Nanobody design against an XRE family transcriptional regulator

The target, a regulator from Rhodanobacteraceae, has this sequence, which may be one domain of the protein: MKKPGRPPAPCDDEAARMQARATAALRESKLKKKALAEHIGRSPGAVGAALSAQPARNSDTLRDIFNYFFPPPEAVLTKHARDLALRAPETAVLLSAVFRDMADLLSGQEVLKPGTRGK

The starting binder is a nanobody (VHH): EVQLVESGGGLVQAGGSLRLSCAASGFTIIGAAAYWYRQAPGKEREWVAAIFYPGITNYADSVKGRFTISRDNSKNTVYLQMNSLKPEDTAVYYCNVFRNGYGGGASDYWGQGTQVTVSS

Folding the sequences together gives this model.
């Protein structure tokens, strides 16, 4: 009753590229696995398993490791905004008001424009 | 268009200094990792330096203490300051930037290289 499993594609896999890059970043940074685990709120065992899995899997732990070394740009901006709010709350309030005004201007332009989906 | 452009290479006497630049256009280096590699004629490409978003830097043993990787997000540029240059540092130097994309995609960008020649 065993059906043959579809063999995994031998082509490039996003999870495999992420795993290879995260493994290299850990080695090249010389950050200890335990310290990385503390930074991302995982156990050192979970970090080890995510980096050694064969085949590589796009797990939550692998994504957390990857995003620690290579955060998406919007996550970096969000972190800086949060840090600013803690250190200089008056400045953070001013900057958030500027962004709010810009968003209001954009939503006040035209609600349904052909050719600009979702804008 | 997406580009990485290296500059700052050239001919320098041993003991001298050079500063390489790697300017990105068409994408942001915010949150990215940046790397310098080098390749001498007839040799394998070797890693030289890395800088990661948290501010962590590391260097190959052969350049540690002499080379400094840095970046300026406002100029969208990565740098390699090379001091106390030796003839063994002669190579084509390549910039590599690895950026995580929104929604989990990732992009790996390479410059075309800049020649560094250190004469004795």
């Amino acid at each position: 009753m065993k059906k043959p499993g579809r063999p995994p594609a031998p082509c490039d896999d996003e999870a495999a590229r992420m795993q290879a890059r995260a493994t290299a970043a850990l080695r090249e940074s010389k950050l200890k696995k335990k310290a990385l685990a503390e930074h991302i709120g995982r156990s050192p065992g979970a970090v080890g398993a995510a980096l050694s899995a064969q085949p590589a899997r796009n797990s939550d732990t692998l994504r957390d490791i990857f995003n620690y070394f290579f955060p998406p740009p919007e996550a970096v901006l969000t972190k800086h905004a949060r840090d600013l709010a803690l250190r200089a709350p008056e400045t953070a309030v001013l900057l958030s008001a500027v962004f709010r005004d810009m968003a209001d201007l954009l939503s006040g332009q035209e609600v349904l424009k052909p050719g600009t989906r979702g804008k | 268009e997406v580009q990485l452009v290296e500059s700052g290479g050239g001919l320098v006497q041993a003991g001298g200094s050079l500063r390489l630049s790697c300017a990105a256009s068409g994408f942001t280096i915010i949150g990215a990792a940046a790397y310098w590699y080098r390749q001498a004629p007839g040799k394998e490409r070797e890693w030289v330096a890395a800088i990661f978003y948290p501010g962590i830097t590391n260097y190959a043993d052969s350049v540690k203490g002499r080379f400094t990787i840095s970046r300026d997000n406002s100029k969208n540029t990565v740098y390699l300051q090379m001091n106390s240059l030796k003839p063994e540092d002669t190579a084509v130097y390549y910039c590599n930037v690895f950026r995580n994309g929104y929604g989990g995609g990732a992009s790996d960008y390479w410059g075309q290289g800049t020649q560094v020649t250190v004469s004795s």

Residues are numbered sequentially along each chain, without an antibody numbering scheme. Structures and outcomes here are all computed, and no affinity has been measured.

The site is mostly helical. One target stretch presents the charged R21 and E28, and another presents the aromatic F66, Y68, F69 and F70, running into a proline-rich turn. In the starting model, binder F52 in CDR2 lies against target A25, E28, S29, F69 and F70. From CDR3, binder F98 rests on target R21, F66 and F70, and binder D108 forms a salt bridge with R21. Each trial alters the binder and is compared with the current lead, the best design so far.

Trial 1 is N100R, in CDR3, and this variant is predicted to gain affinity. The asparagine touches target F66, F70 and P72 and hydrogen bonds to N67 and the F70 backbone. Arginine keeps all of this and adds P71, probably because its longer chain offers more surface while its tip still donates hydrogen bonds. Binder Y102 picks up target P73, while binder T28 and I30 lose their contacts. The variant becomes the current lead.

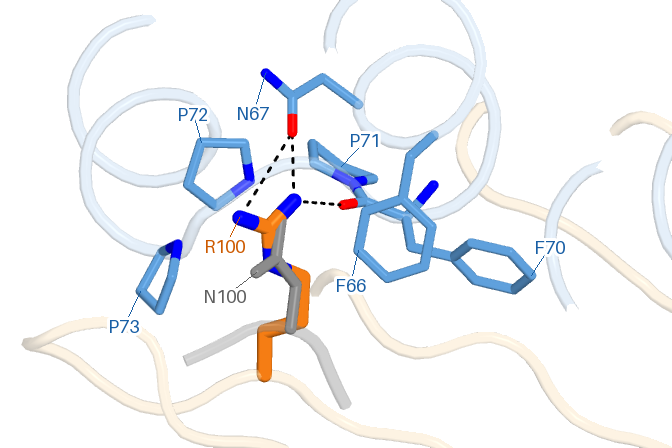
N100R beside target F66, N67, F70 and P71, with the old side chain gray, the new one orange and target residues blue. In every panel, a dashed line is a polar contact in that particular model; the description keeps to bonds found in a majority of the models.

Trial 2 combines Y59D in CDR2 with R100Y. If both are made, the binder is expected to bind far worse, and no reliable complex emerges. Binder Y59 only grazes target K30, whereas R100 is closely engaged. A rigid ring may be unable to reproduce arginine's hydrogen bonds, but either substitution could be responsible.

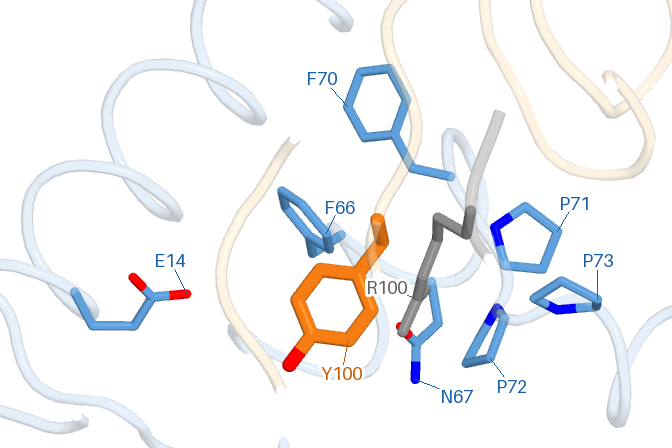
R100Y with target F66, N67, F70 and P71.

Trial 3, I56Y in CDR2, has essentially no effect on predicted binding. Tyrosine keeps isoleucine's contacts with target S29, L31 and Y68 and adds hydrogen bonds to H39 and Y68. Polar groups must give up water to pair, which may cancel the benefit. The current lead keeps isoleucine.

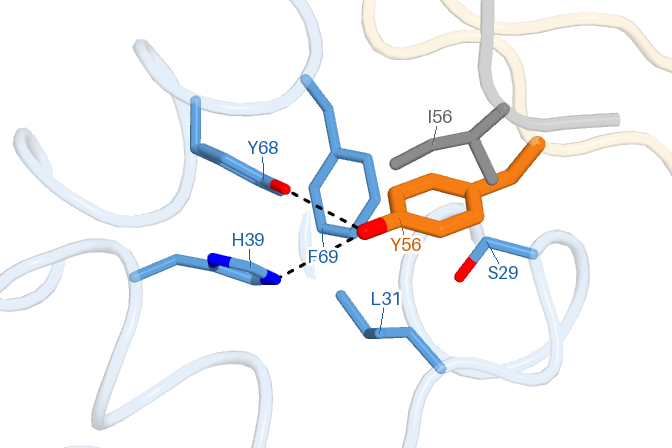
I56Y with target S29, L31, H39 and Y68.

Trial 4 pairs Y35V in CDR1 with F98L. The variant loses much of its predicted affinity and cannot be placed with confidence. Binder Y35 lightly brushes target R21, E28 and F70, while F98 lies against R21, F66 and F70. Replacing both rings with smaller aliphatic groups plausibly leaves this patch underfilled, though their effects cannot be separated.

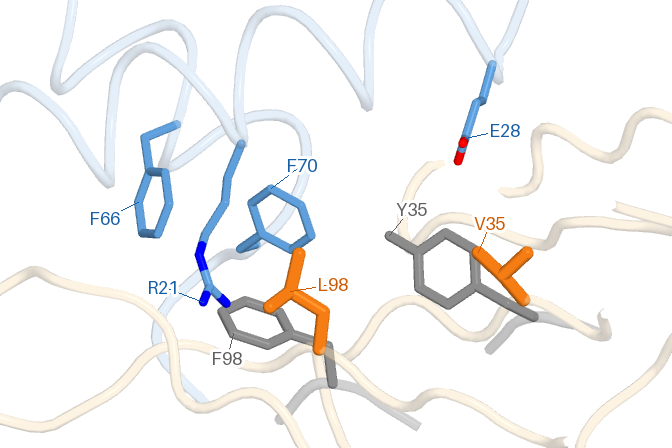
Y35V and F98L with target R21, E28, F66 and F70.

Trial 5 is R100K. If it is made, predicted binding is far worse, with no dependable pose. Lysine preserves the charge, so charge alone seems insufficient. Arginine's broad, flat guanidinium may be better suited to bonding with both target N67 and the F70 backbone.

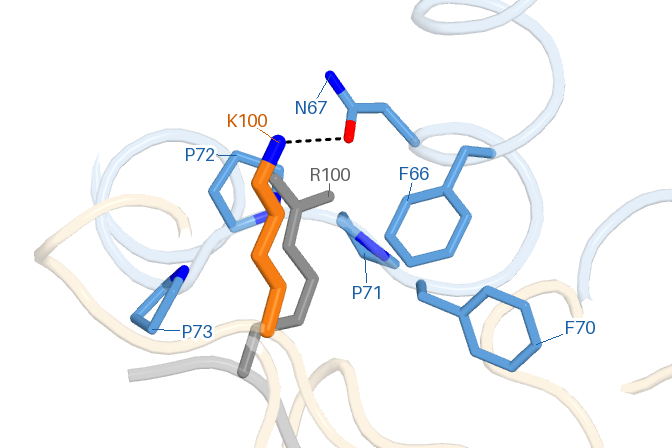
R100K with target F66, N67, F70 and P72.

Trial 6, N58Q in CDR2 with F98M, greatly weakens predicted binding and leaves the pose uncertain. Binder N58 hydrogen bonds to the target E28 backbone and touches E28, S29 and K30. Glutamine may overshoot that backbone, and methionine lacks the flat face F98 presents to target F66 and F70. Neither explanation is tested alone.

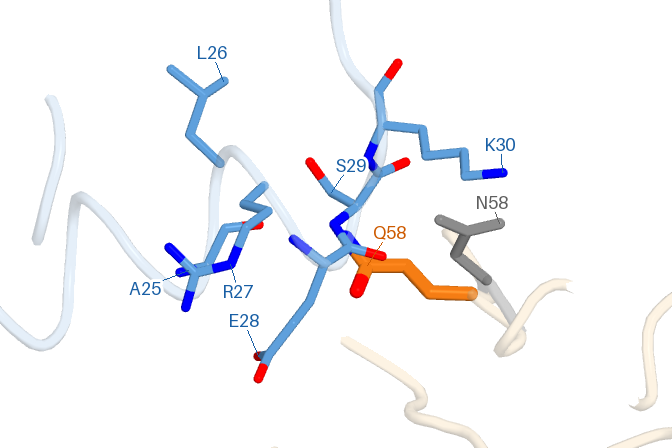
N58Q, laid onto the earlier design's pose, with target R27, E28, S29 and K30.

Trial 7 makes P54Q and I56Y, both in CDR2, and the variant shows a large gain in predicted affinity. Proline has no steady target contact in the current lead and cannot donate a hydrogen bond. Glutamine lies against target Y68 and bonds to its backbone, while binder Y56 repeats its interactions from trial 3. Binder N58 switches its backbone partner from target E28 to R27, and binder K64 no longer sits near the like charge of target K30. Since I56Y alone changed little, the gain probably comes from Q54, by itself or in cooperation with Y56. Both are carried forward with R100 in the current lead.

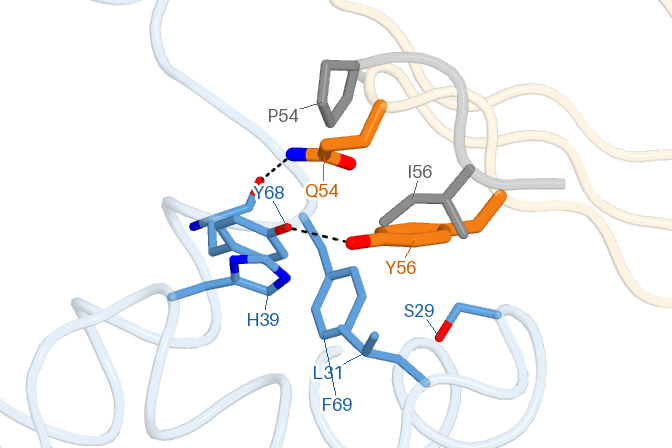
P54Q and I56Y with target S29, L31, H39 and Y68.

Trial 8 is R99E, in CDR3. With this substitution, the binder should bind about equally well in the model. Arginine just reaches target P73, and glutamate makes no lasting contact. The position seems too peripheral for charge reversal to matter, and R99 stays.

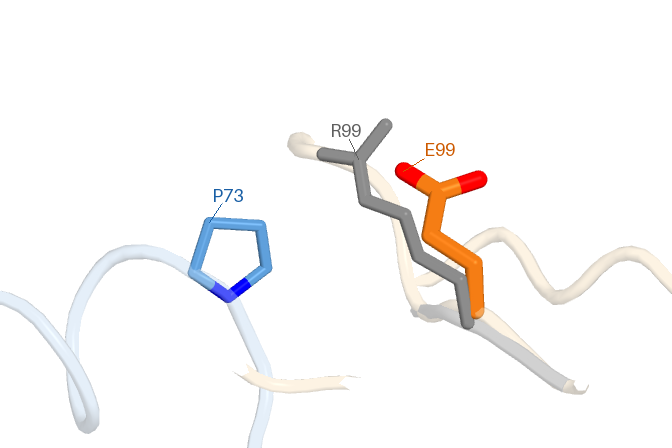
R99E near target P73.

Trial 9, Y35R with A50Q in CDR2, sharply weakens predicted binding. Arginine replaces a lightly touching ring with a positive charge near target R21, which suggests repulsion. Glutamine, like alanine, only skims target E28. The binder's framework residue W47 loses contact with E28, and binder N58 returns to the E28 backbone. Either substitution could drive the loss.

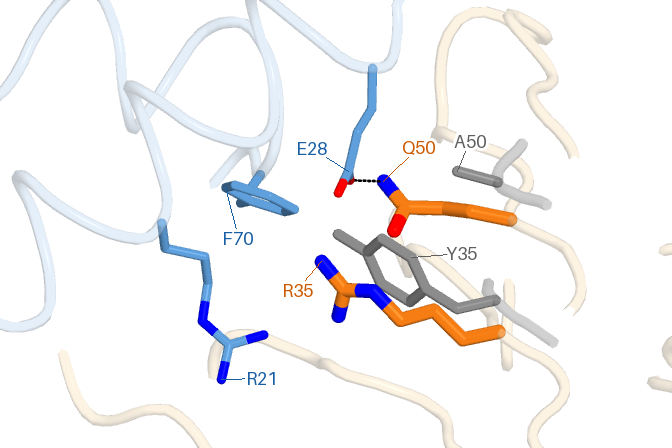
Y35R and A50Q with target R21, E28 and F70.

Trial 10 is Y56Q, and the variant roughly keeps its predicted affinity. Glutamine retains the contact with target S29 and the hydrogen bond to Y68. It gives up the packing against L31 and Y68 and the bond to H39, and binder R100 slips off target P71. As in trial 3, the ring appears dispensable, although the current lead retains it.

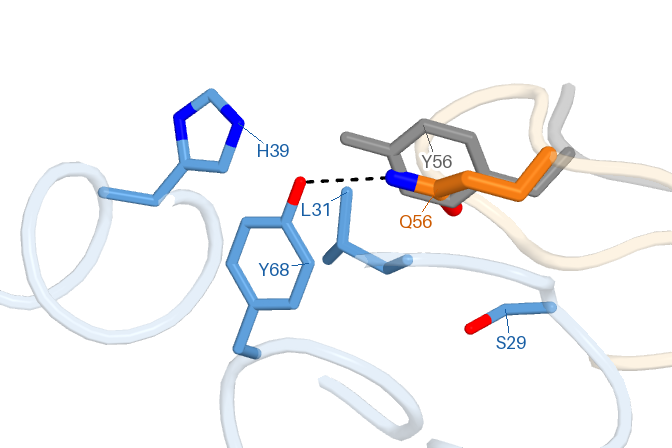
Y56Q with target S29, L31, H39 and Y68.

Trial 11 is D108Q, in CDR3. If it is made, the binder is predicted to bind far worse and has no trustworthy placement. Aspartate pairs with target R21. Glutamine is longer and neutral and cannot form that salt bridge, so the ion pair is probably an anchor.

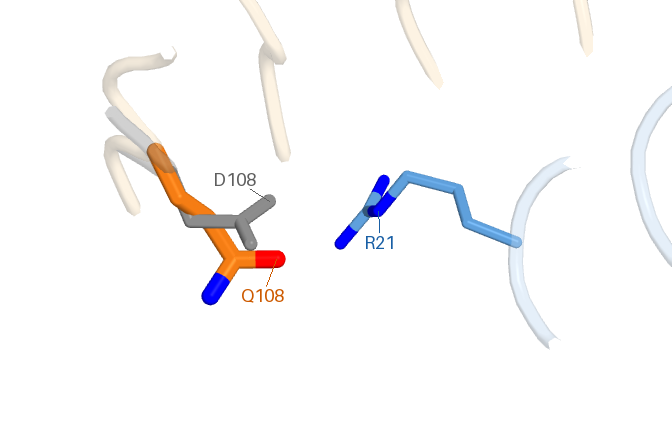
D108Q, laid onto the earlier design's pose, with target R21.

Trial 12, Y53R in CDR2, severely weakens predicted binding. Tyrosine lies against target P71, V76 and K79 and hydrogen bonds to H80, whereas arginine keeps only P71. The pose shifts, separating binder W47 from target E28 and binder N58 from target S29. A flexible cation seems a poor replacement for a ring on this partly nonpolar surface beside a lysine.

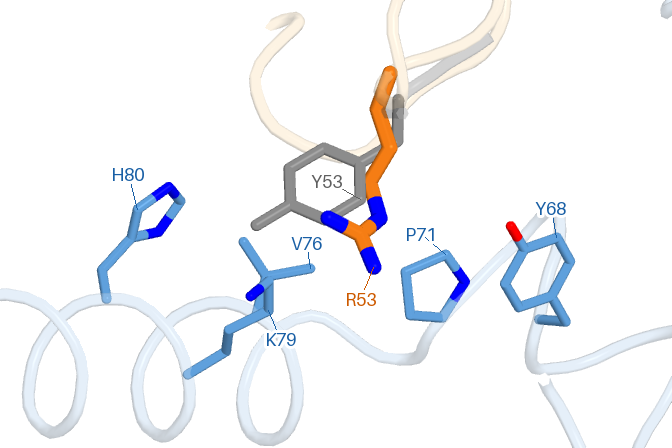
Y53R with target P71, V76, K79 and H80.

Trial 13 repeats R100K, now with Q54 and Y56 present. The variant loses predicted affinity, though less drastically than in trial 5. Lysine still touches target F66, F70 and P72 and bonds to N67, but misses P71 and the hydrogen bond to the F70 backbone. Binder N58 also loses target S29 and bonds to the E28 backbone. This supports the idea that arginine's shape matters.

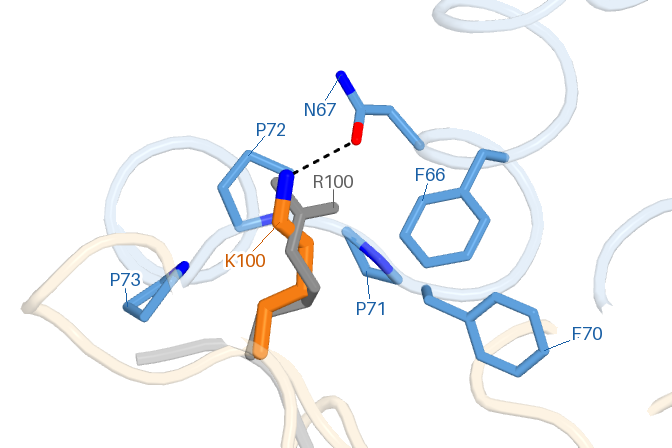
R100K with target F66, N67, F70, P71 and P72.

Trial 14 is G31I, in CDR1. If it is made, the binder is expected to bind worse. Glycine only grazes target P71 and V76, while isoleucine settles against P73 and V76. However, binder Y53 loses target K79. The branched side chain may crowd Y53 or strain a loop that relies on glycine's flexibility.

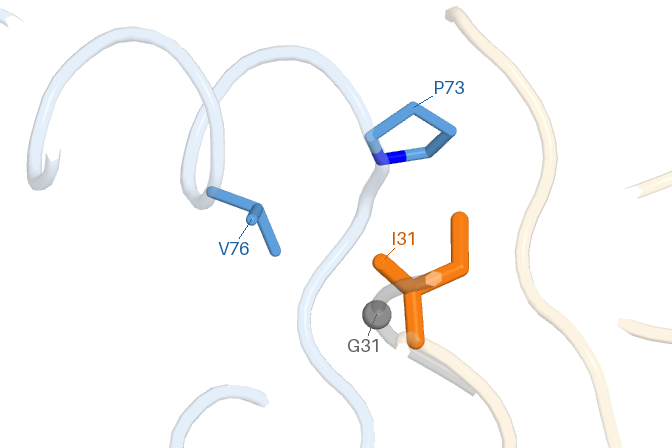
G31I with target P73 and V76.

Trial 15, A50R, greatly weakens predicted binding. Alanine scarcely reaches target E28, and arginine lies against it and forms a salt bridge. Meanwhile binder W47 loses E28, binder F52 loses target F69, and binder Y56 loses its bond to target H39. The likely lesson is that a bulky residue here disturbs its neighbors more than an ion pair can repay.

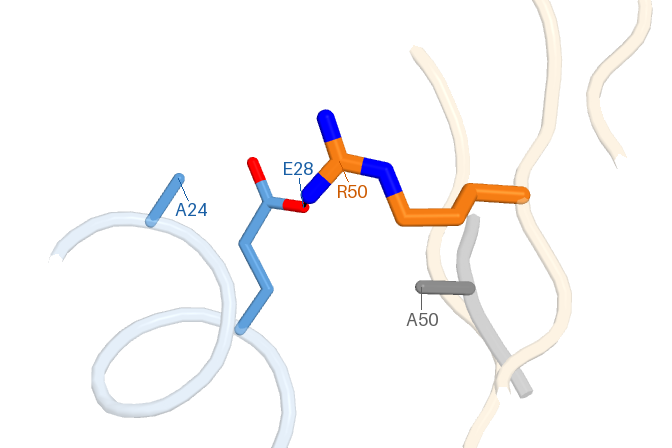
A50R with target A24 and E28.

Trial 16 is Y102D, in CDR3, and the variant keeps about the same predicted affinity. Tyrosine rests on target P73 and E74, while aspartate makes only a glancing contact with P73. This edge of the interface apparently contributes little. Y102 stays in the current lead.

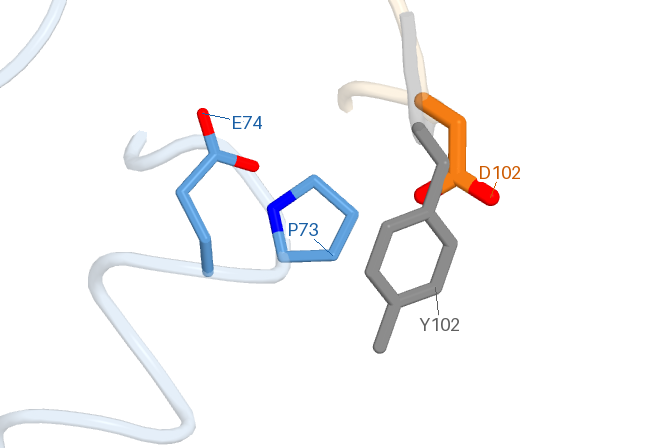
Y102D with target P73 and E74.

Trial 17 is R100G. With it, the modelled binder binds worse. Glycine loses the hydrogen bonds to target N67 and F70 and only brushes the stretch from F70 to P73. Binder Y35 gains contact with target R21, but binder D108 loses its salt bridge there, and binder N58 rearranges. R100 may therefore help position the rest of CDR3.

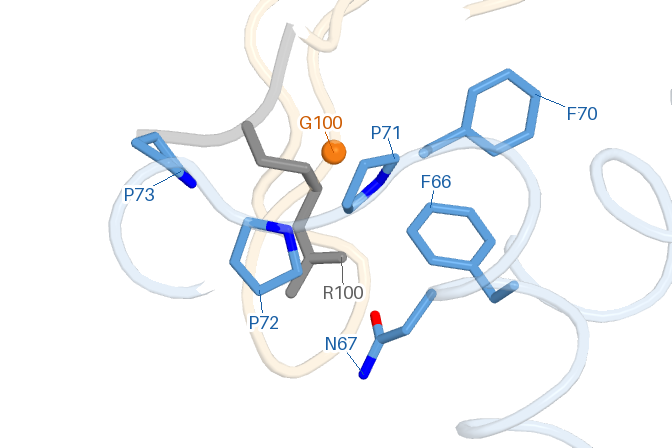
R100G with target F66, N67, F70 and P71.

Trial 18, Y56V with R100K, strongly weakens predicted binding. Valine touches only target S29, giving up L31, H39 and Y68. Lysine again misses target P71 and the F70 backbone bond, and binder N58 switches from the target R27 backbone to E28. The loss exceeds that of R100K alone in trial 13, so valine probably adds to it. Unlike isoleucine, tyrosine and glutamine, it fails to reach target Y68.

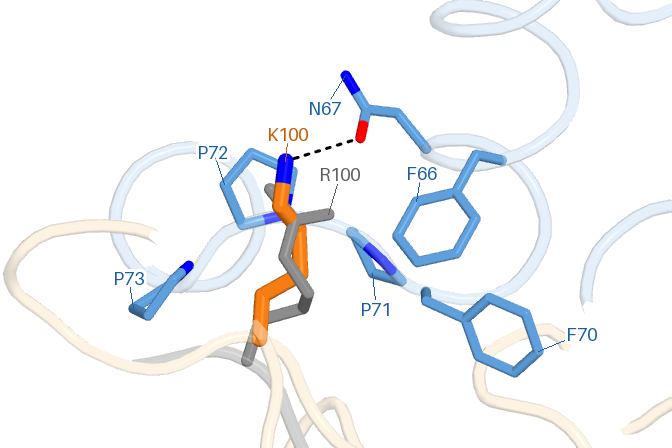
R100K with target F66, N67, F70, P71 and P72.

The best design overall comes from trial 7 and carries P54Q, I56Y and N100R. It is predicted to bind far better than the start, and its modelled interface is confident. Its sequence is: EVQLVESGGGLVQAGGSLRLSCAASGFTIIGAAAYWYRQAPGKEREWVAAIFYQGYTNYADSVKGRFTISRDNSKNTVYLQMNSLKPEDTAVYYCNVFRRGYGGGASDYWGQGTQVTVSS

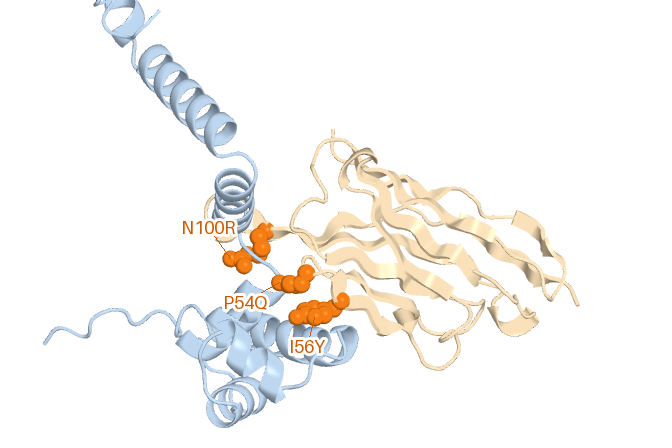
The final complex, with the target pale blue, the binder pale orange and the side chains that differ from the start as orange spheres.

The predictions favor a binder that covers the target's aromatic patch and hydrogen bonds to the backbone alongside it. Arginine at binder position 100 serves target N67 and F70, glutamine at 54 serves Y68, tyrosine at 53 spans P71, V76, K79 and H80, and aspartate at 108 pairs with R21. Binder F52 and F98 supply rings against target F70, and binder N58 meets the backbone near target E28. These are sensible to retain, although F52 is never varied and the other two change only in pairs.

Binder position 56 accepts isoleucine, tyrosine or glutamine, all of which reach target Y68, and positions 99 and 102 tolerate acidic residues. The predictions favor keeping positions 31 and 50 small, and argue against lysine or glycine at 100, arginine at 53, neutralizing D108 and, less certainly, a positive charge at 35 beside target R21. Added contacts appear most useful when they leave these anchors in place.